Designing a minibinder against S-adenosyl-L-homocysteine hydrolase

The target is S-adenosyl-L-homocysteine hydrolase from Erythrobacteraceae, possibly just one domain of it. Its site is mostly helical, with hydrophobic side chains bordered by charged and polar ones.

Target sequence: MVMATALGAATMTAPAQANAGSTTGFDQAHSLRSLDIMLMVTSLRCRSGPHDFRSDYNNFSAVQSAHLNAAGRTLRRSFAASYGETNPARALDRMGVKIANSYGDGHPWLNCAQLQQAARELSQSPDVDHLANKARYLLSARRPLEQPAVPRQIAQSQPVQIAYNMTADWEQRP

The starting binder has 76 residues: RDEETYREIREMFDMFRRRGFLVSEDALEYVYEAYERYRAEYHKHGGPPPEYPPSLLSLFLRFLADYRRDRRRRRR

Predicted starting complex, target first:
Amino acid sequence: MVMATALGAATMTAPAQANAGSTTGFDQAHSLRSLDIMLMVTSLRCRSGPHDFRSDYNNFSAVQSAHLNAAGRTLRRSFAASYGETNPARALDRMGVKIANSYGDGHPWLNCAQLQQAARELSQSPDVDHLANKARYLLSARRPLEQPAVPRQIAQSQPVQIAYNMTADWEQRP
Amino acid sequence: RDEETYREIREMFDMFRRRGFLVSEDALEYVYEAYERYRAEYHKHGGPPPEYPPSLLSLFLRFLADYRRDRRRRRR
């Protein structure tokens, strides 16, 4: 009965393509919106240094506006369909503020120069699937290909041993 | 009012508004006033700088989230 186990892949049948013909689904739309917000916030954070990329972000948002706006519409429709959504626009806005806050202290593994280059490359993405693939890569909490194995830290909640740069941050530009 | 800081906060608000965030002048004023209170508490405690003050952007984002939370509670 080995064939029955191969049909376990049928559980991976993509959910019916409810939004066929535009953005490919909620997860893709969420990634595109998160990408837009991440680049906007990090461009503001990088504005004081040698790699102020606000103009590159503005160009990205203009060139890719059709995909970014379609993602917003998909997310808004999803909120309207769930829970009777009393206010889908506010739900989208709350999600956006939470995403923005997750990048207020910077990108977890990219610096300002790398983000500038990413914004320039994203402006050249040829289609929404390419853009979404790059979004998932850039939105990872850790650099891709680093698998979060079973936590290597002791079961006890040891604090992260990164020296918190308490005094040095007073001297750094935001 | 610290005009330079207010101008920076407004610039951040304008960028957020252009990207579809629901940010009003009321939210801007709330965020600026929250920043002023934060700065006043910092100076009141004097001495060397505290261990790690958040950047202006980080404070802006925190206070915007606080504004959203406070407004939702008031609407109950």

Every structure here is predicted, and every binding outcome is inferred from those predictions, with nothing measured. Each design makes replacements in the incumbent, the best binder so far, and is compared with it.

1. Binder M12, in helix 1, rests on target L44, and binder L64, in helix 3, on V97. Is M12F+L64E predicted to bind more strongly? No, far more weakly, and the model cannot place the binder with confidence. A bulky ring may crowd L44, or a charge may be unwelcome against V97, but the pair cannot tell us which.

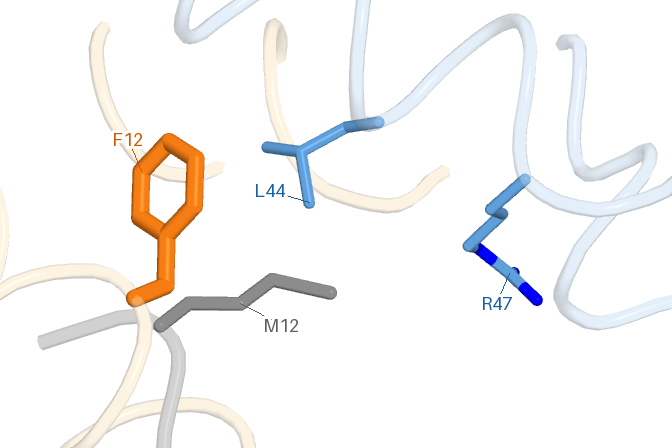
M12F beside target L44 and R47, with the old side chain gray, the new one orange and target residues blue. The close-ups each come from a single predicted structure, whose polar contacts are dashed; some don't hold up in repeat predictions, and the text doesn't count them.

2. Binder R19, in helix 1, forms a salt bridge with target D36, lies against M40 and Y57, and hydrogen-bonds to Y57. It also makes a backbone hydrogen bond with R33, whose positive charge is nearby. Would R19L be worth keeping? No, predicted binding declines. Leucine keeps the backbone bond and touches D36, I37 and M40, but the salt bridge and Y57 contacts go, and binder F21 leaves M40. Lost polar pairing or an awkward branched shape could be responsible.

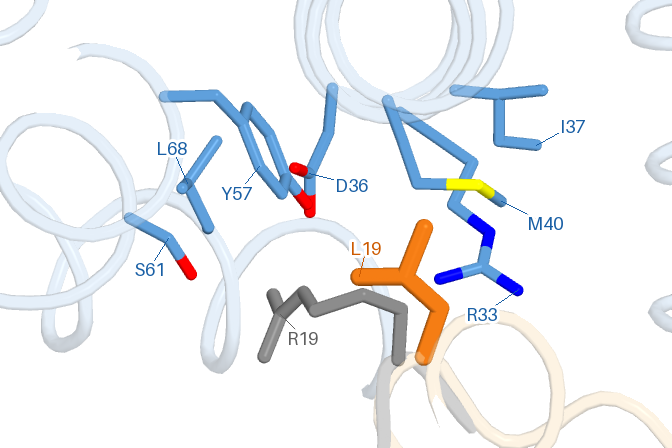
R19L among target R33, D36, I37, M40 and Y57.

3. Take R19 again, along with binder R71, which sits in helix 3 near the like charge of target R90. Would passing over R19A+R71Q mean missing a better binder? No, it is expected to bind about the same. Alanine retains the R33 backbone bond and M40 contact, while Q71 has no lasting partner. Perhaps alanine fits more easily than leucine, or relief of repulsion at R90 offsets the lost salt bridge.

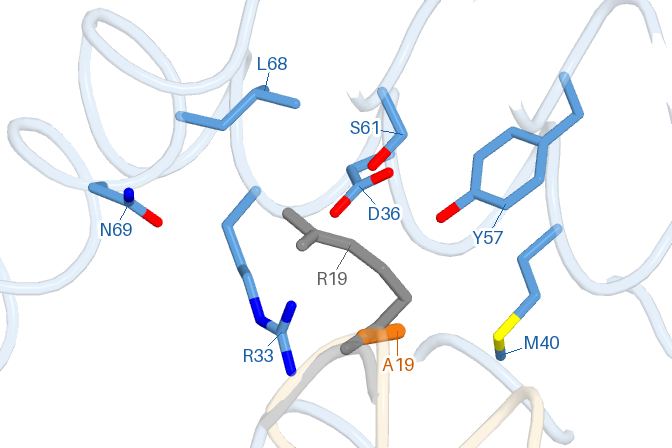
R19A with target R33, D36, M40 and Y57.

4. Binder R68, in helix 3, makes a salt bridge with target D93. Is R68F a good idea or a bad one? A good one: predicted affinity rises, and this becomes the incumbent. The ring lies against D93, R94 and V97. Binder F21 gains D93 and R19 gains S61, while F21 loses M40 and L22 loses A89. Covering V97 and the hydrocarbon stem of R94 is probably worth more than a salt bridge that competes with water.

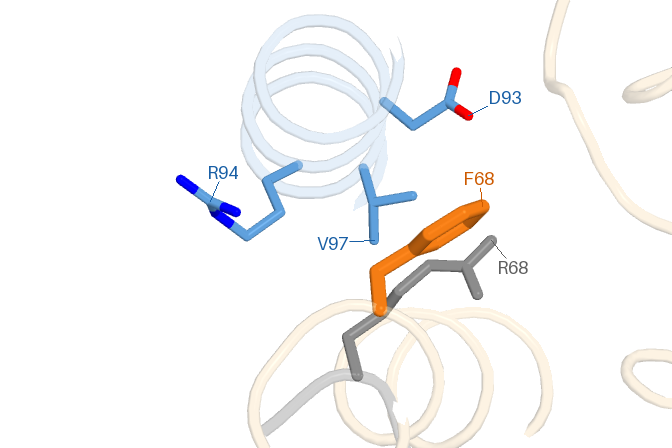
R68F against target D93, R94 and V97.

5. Binder R18, in helix 1, has no regular partner; L61, in helix 3, rests on target A100 and N101 and makes a backbone hydrogen bond with N101. What would you anticipate from R18E+L61Q? A large decline in predicted binding. E18 stays unengaged, Q61 trades leucine's contacts for a hydrogen bond to the A100 backbone, and binder S58 lets go of D105. Losing nonpolar packing at 61 seems the likelier cause, though the charge reversal may contribute.

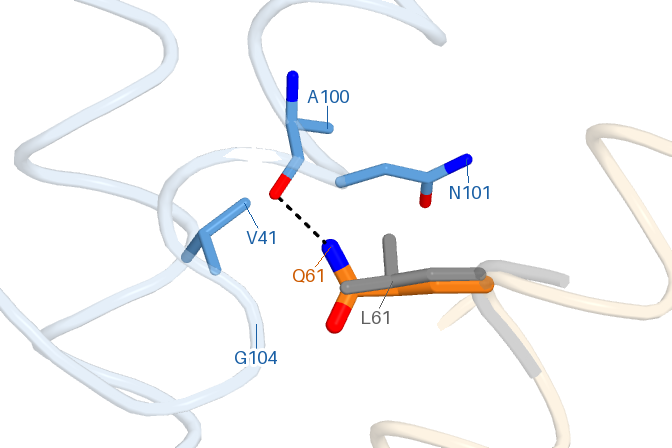
L61Q near target V41, A100, N101 and G104.

6. Binder L22, in the loop after helix 1, makes a backbone hydrogen bond with target D93, while R18 is free. Does R18W+L22I strengthen binding in the model? No, it weakens it. Tryptophan only grazes N58 and S61, and isoleucine brushes D93 and V97 without the hydrogen bond. Branching close to the backbone may disturb the loop, although either replacement could be at fault.

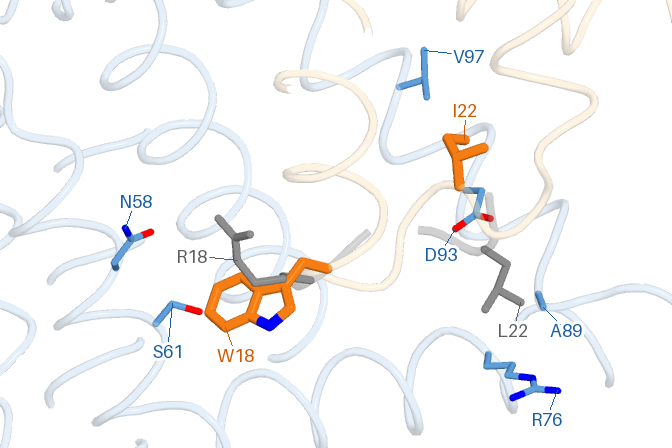
R18W+L22I with target N58, S61, D93 and V97.

7. Binder F16, in helix 1, sits on target M40 and A100, and R19 reaches R33, D36, M40, Y57 and S61. Would F16Y+R19T be worth adopting? No, predicted binding falls steeply, and no reliable arrangement of the complex emerges. Tyrosine may push a hydroxyl into a nonpolar patch, while threonine is short and favors helices less. Their effects cannot be separated.

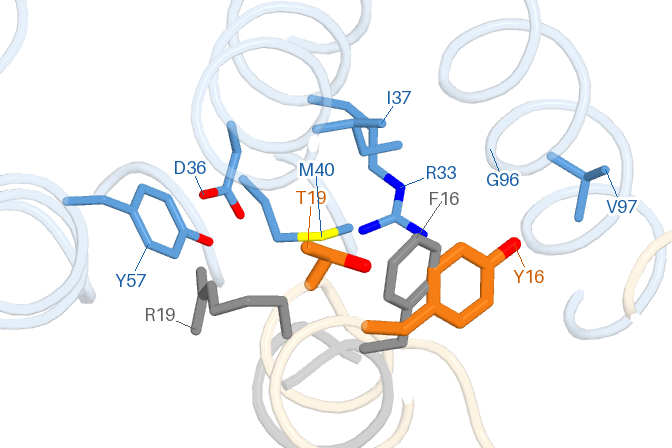
F16Y+R19T with target R33, D36, M40 and Y57.

8. Return to binder L22, bonded to target D93, and L61, resting on A100 and N101. Would we miss a better binder by dropping L22A+L61M? No, computed binding declines. Both backbone hydrogen bonds survive, methionine also reaches V41, and binder M15 gains R54. These contacts do not explain the loss; the loop may miss leucine's bulk, or flexible methionine may cost more to hold still.

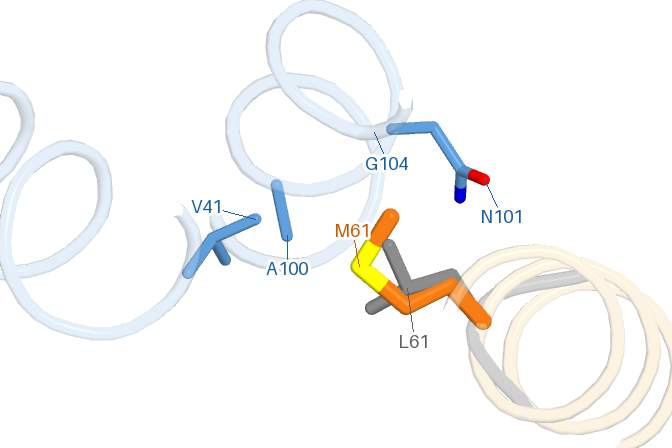
L61M beside target V41, A100 and N101.

9. Binder E51, in the loop before helix 3, has no persistent contact with the target. Is E51R good or bad for binding? Neither, as predicted binding holds steady. Arginine finds no partner either, so the sign of this charge seems to matter little.

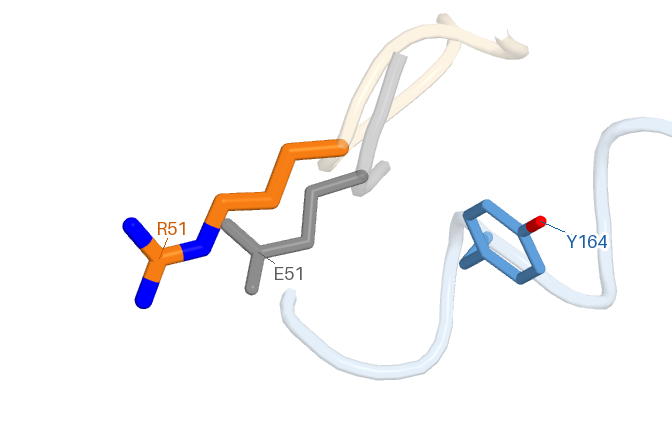
E51R and target Y164, with the old binder laid onto the new pose.

10. Consider binder L61 alone, on target A100 and N101. What do you expect from L61I? Essentially no change in predicted binding. Isoleucine keeps that packing and adds V41, but loses the backbone bond to N101; binder L57 gains V41 and A65 gains V97. A hydrophobic side chain of equal size apparently serves as well, so the incumbent stays.

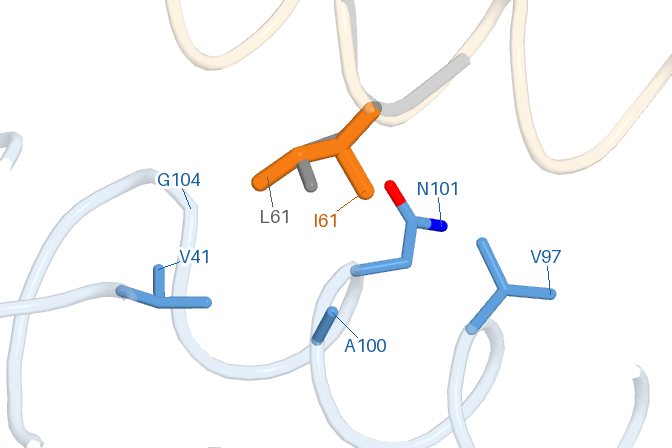
L61I among target V41, V97, A100 and N101.

11. Binder F16 covers target M40 and A100, whereas R73, in helix 3, holds no target residue. Is F16G+R73K predicted to bind more strongly? No, much more weakly. Glycine scarcely reaches M40, K73 stays free, and the binder loses R19's packing on Y57 and L22's bond to D93. Removing the ring probably leaves a cavity and loosens the helix, while arginine to lysine is a mild change.

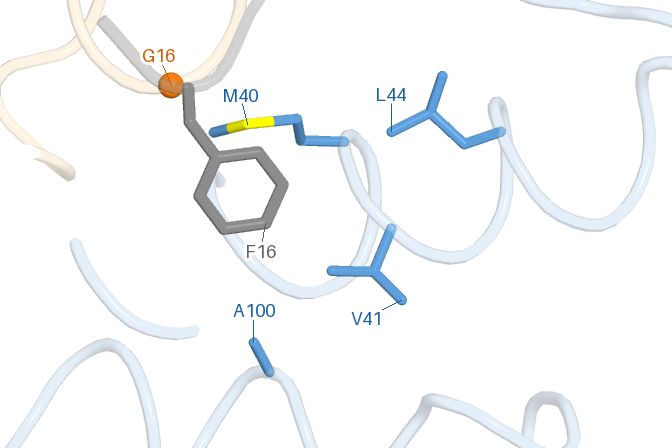
F16G facing target M40, V41, L44 and A100.

12. Now change only the unengaged binder R73. Would R73Q be worth keeping? Not especially, since modelled binding barely changes. Glutamine makes no lasting contact either. This tolerance supports blaming F16G for the previous loss.

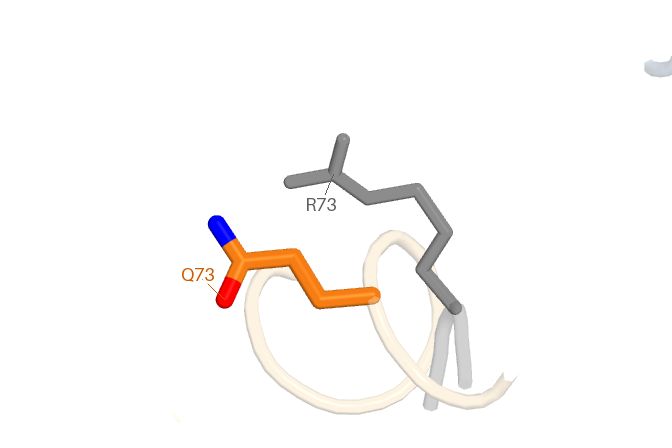
R73Q, with the old binder laid onto the new pose and no target residue close enough to draw.

13. Binder F16, on target M40 and A100, can also be changed alone. Would leaving out F16L cost us a better binder? No, predicted binding drops sharply, and the binder's placement becomes uncertain. Leucine is hydrophobic too, so the position seems to need phenylalanine's size and flat shape.

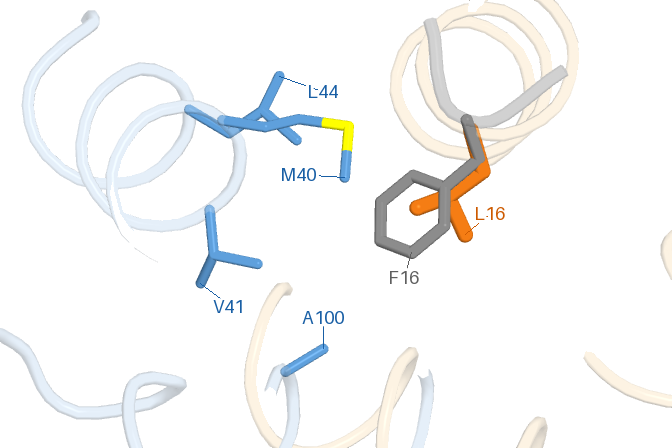
F16L with target M40, V41, L44 and A100.

14. Binder R71 and R75, near the end of helix 3, have no stable partners in the incumbent. Is R71V+R75E a good idea or a bad one? Good: predicted affinity rises, and the pair joins F68 in the new incumbent. V71 leans on target R90, while E75 forms a salt bridge with R90 and a hydrogen bond with N87. Binder L22 adds a backbone bond with R90, and A65 meets V97. A less positive tail probably suits this arginine-bearing edge, but neither replacement can take the credit alone.

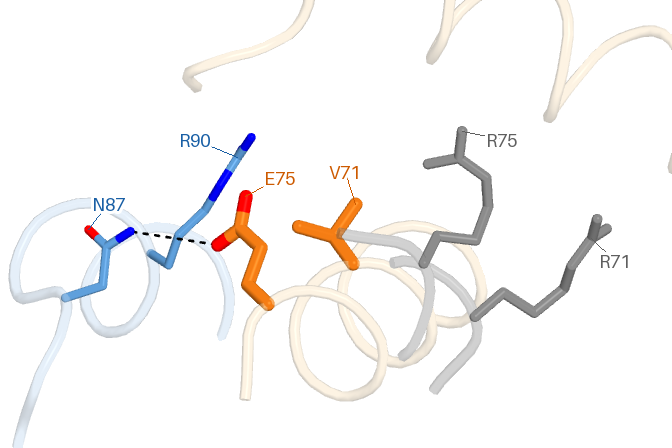
R71V+R75E beside target N87 and R90, with the old binder laid onto the new pose.

15. Binder R39, in helix 2, makes no regular contact, and S58, in helix 3, hydrogen-bonds to target D105. What would you anticipate from R39K+S58V? Much the same predicted binding. K39 remains free, and valine gives up the hydrogen bond to rest on G104. A small nonpolar contact may be a fair exchange here.

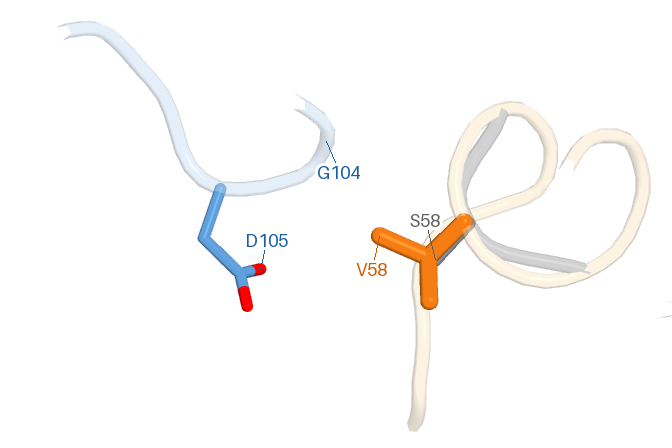
S58V next to target G104 and D105.

16. Binder V23 follows L22 in the loop but does not engage the target. Does the model favor V23L? No, binding appears comparable. Leucine stays out of contact too, so its extra carbon presumably has nothing on the target to cover.

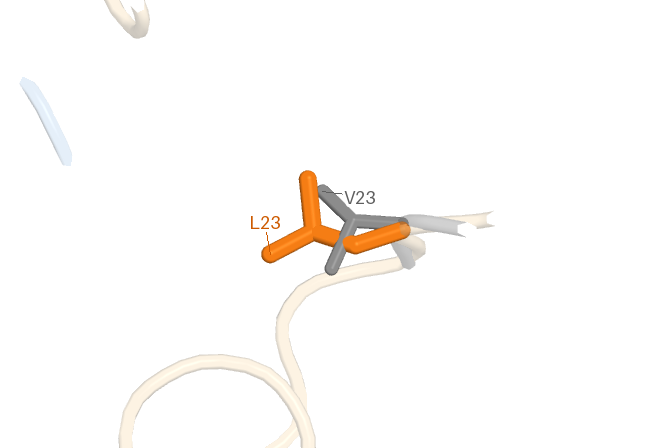
V23L, with no target residue near enough to draw.

17. Binder G46 lies in the loop after helix 2, clear of the target. Would G46Y be worth adopting? Not particularly, for predicted binding hardly moves. Tyrosine finds no partner, suggesting that a ring has little to offer this far from the site.

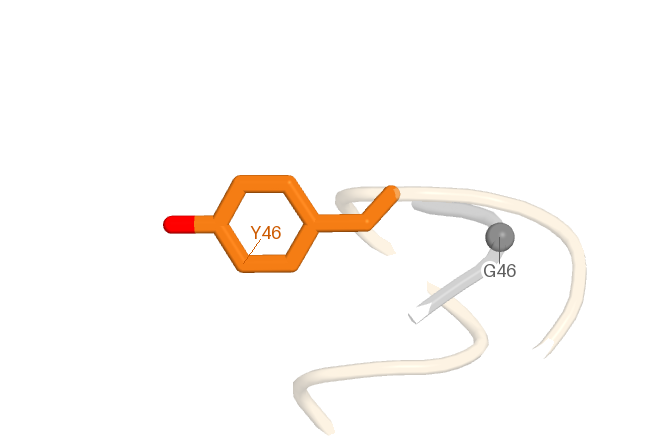
G46Y, with no target residue within drawing range.

18. Pair the free binder G46 with L61, which still touches target A100 and N101. Would skipping G46Y+L61I mean missing a better binder? No, it is expected to bind about the same. Y46 stays unengaged, and I61 again adds V41 while losing the backbone bond. Binder E11 gains a salt bridge with R54, F16 reaches L44, and R19 shifts a hydrogen bond from N69 to Y57. These small rearrangements seem to leave the overall fit unchanged.

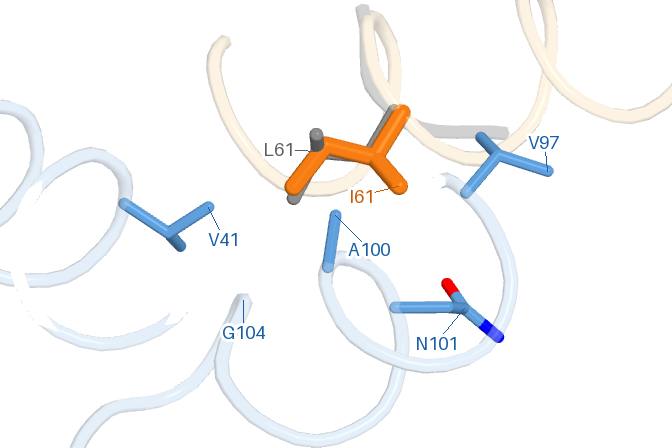
L61I with target V41, V97, A100 and N101.

The best design overall is design 14, carrying R68F+R71V+R75E. Its interface is modelled with confidence, and it is predicted to bind far better than the starting binder.

Final sequence: RDEETYREIREMFDMFRRRGFLVSEDALEYVYEAYERYRAEYHKHGGPPPEYPPSLLSLFLRFLADYFRDVRRRER

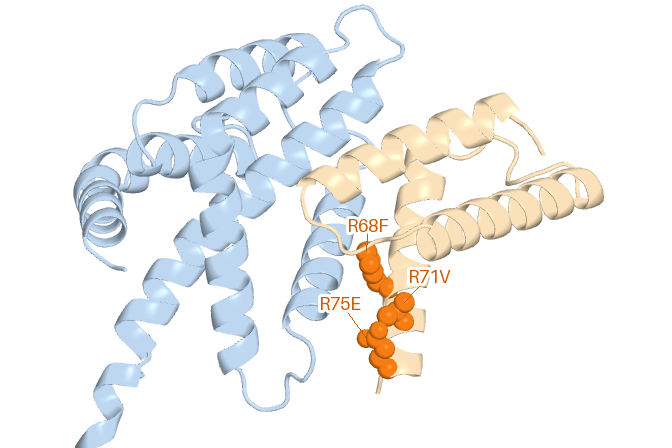
The whole final complex, with the target pale blue, the binder pale orange and side chains that differ from the start as orange spheres.

What does this target want? The predictions favor a hydrophobic core, with binder M12, M15, F16, F21, L57, L61 and L64 covering target I37, M40, L44, V97 and A100. Position 16 appears to need phenylalanine, while 61 accepts leucine or isoleucine. At the edge, they favor phenylalanine at 68 against D93 and V97, and valine at 71 together with glutamate at 75 around R90. They also favor keeping L22 and its backbone bonds, and arginine over leucine at 19, opposite D36.

The predictions argue against shrinking F16 and, less certainly because those replacements came in pairs, against polar side chains at 61 or 64. Position 58 seems to accept serine or valine, and the replacements tried at 23, 39, 46, 51 and 73, which lack steady contact with the target, offer no predicted gain.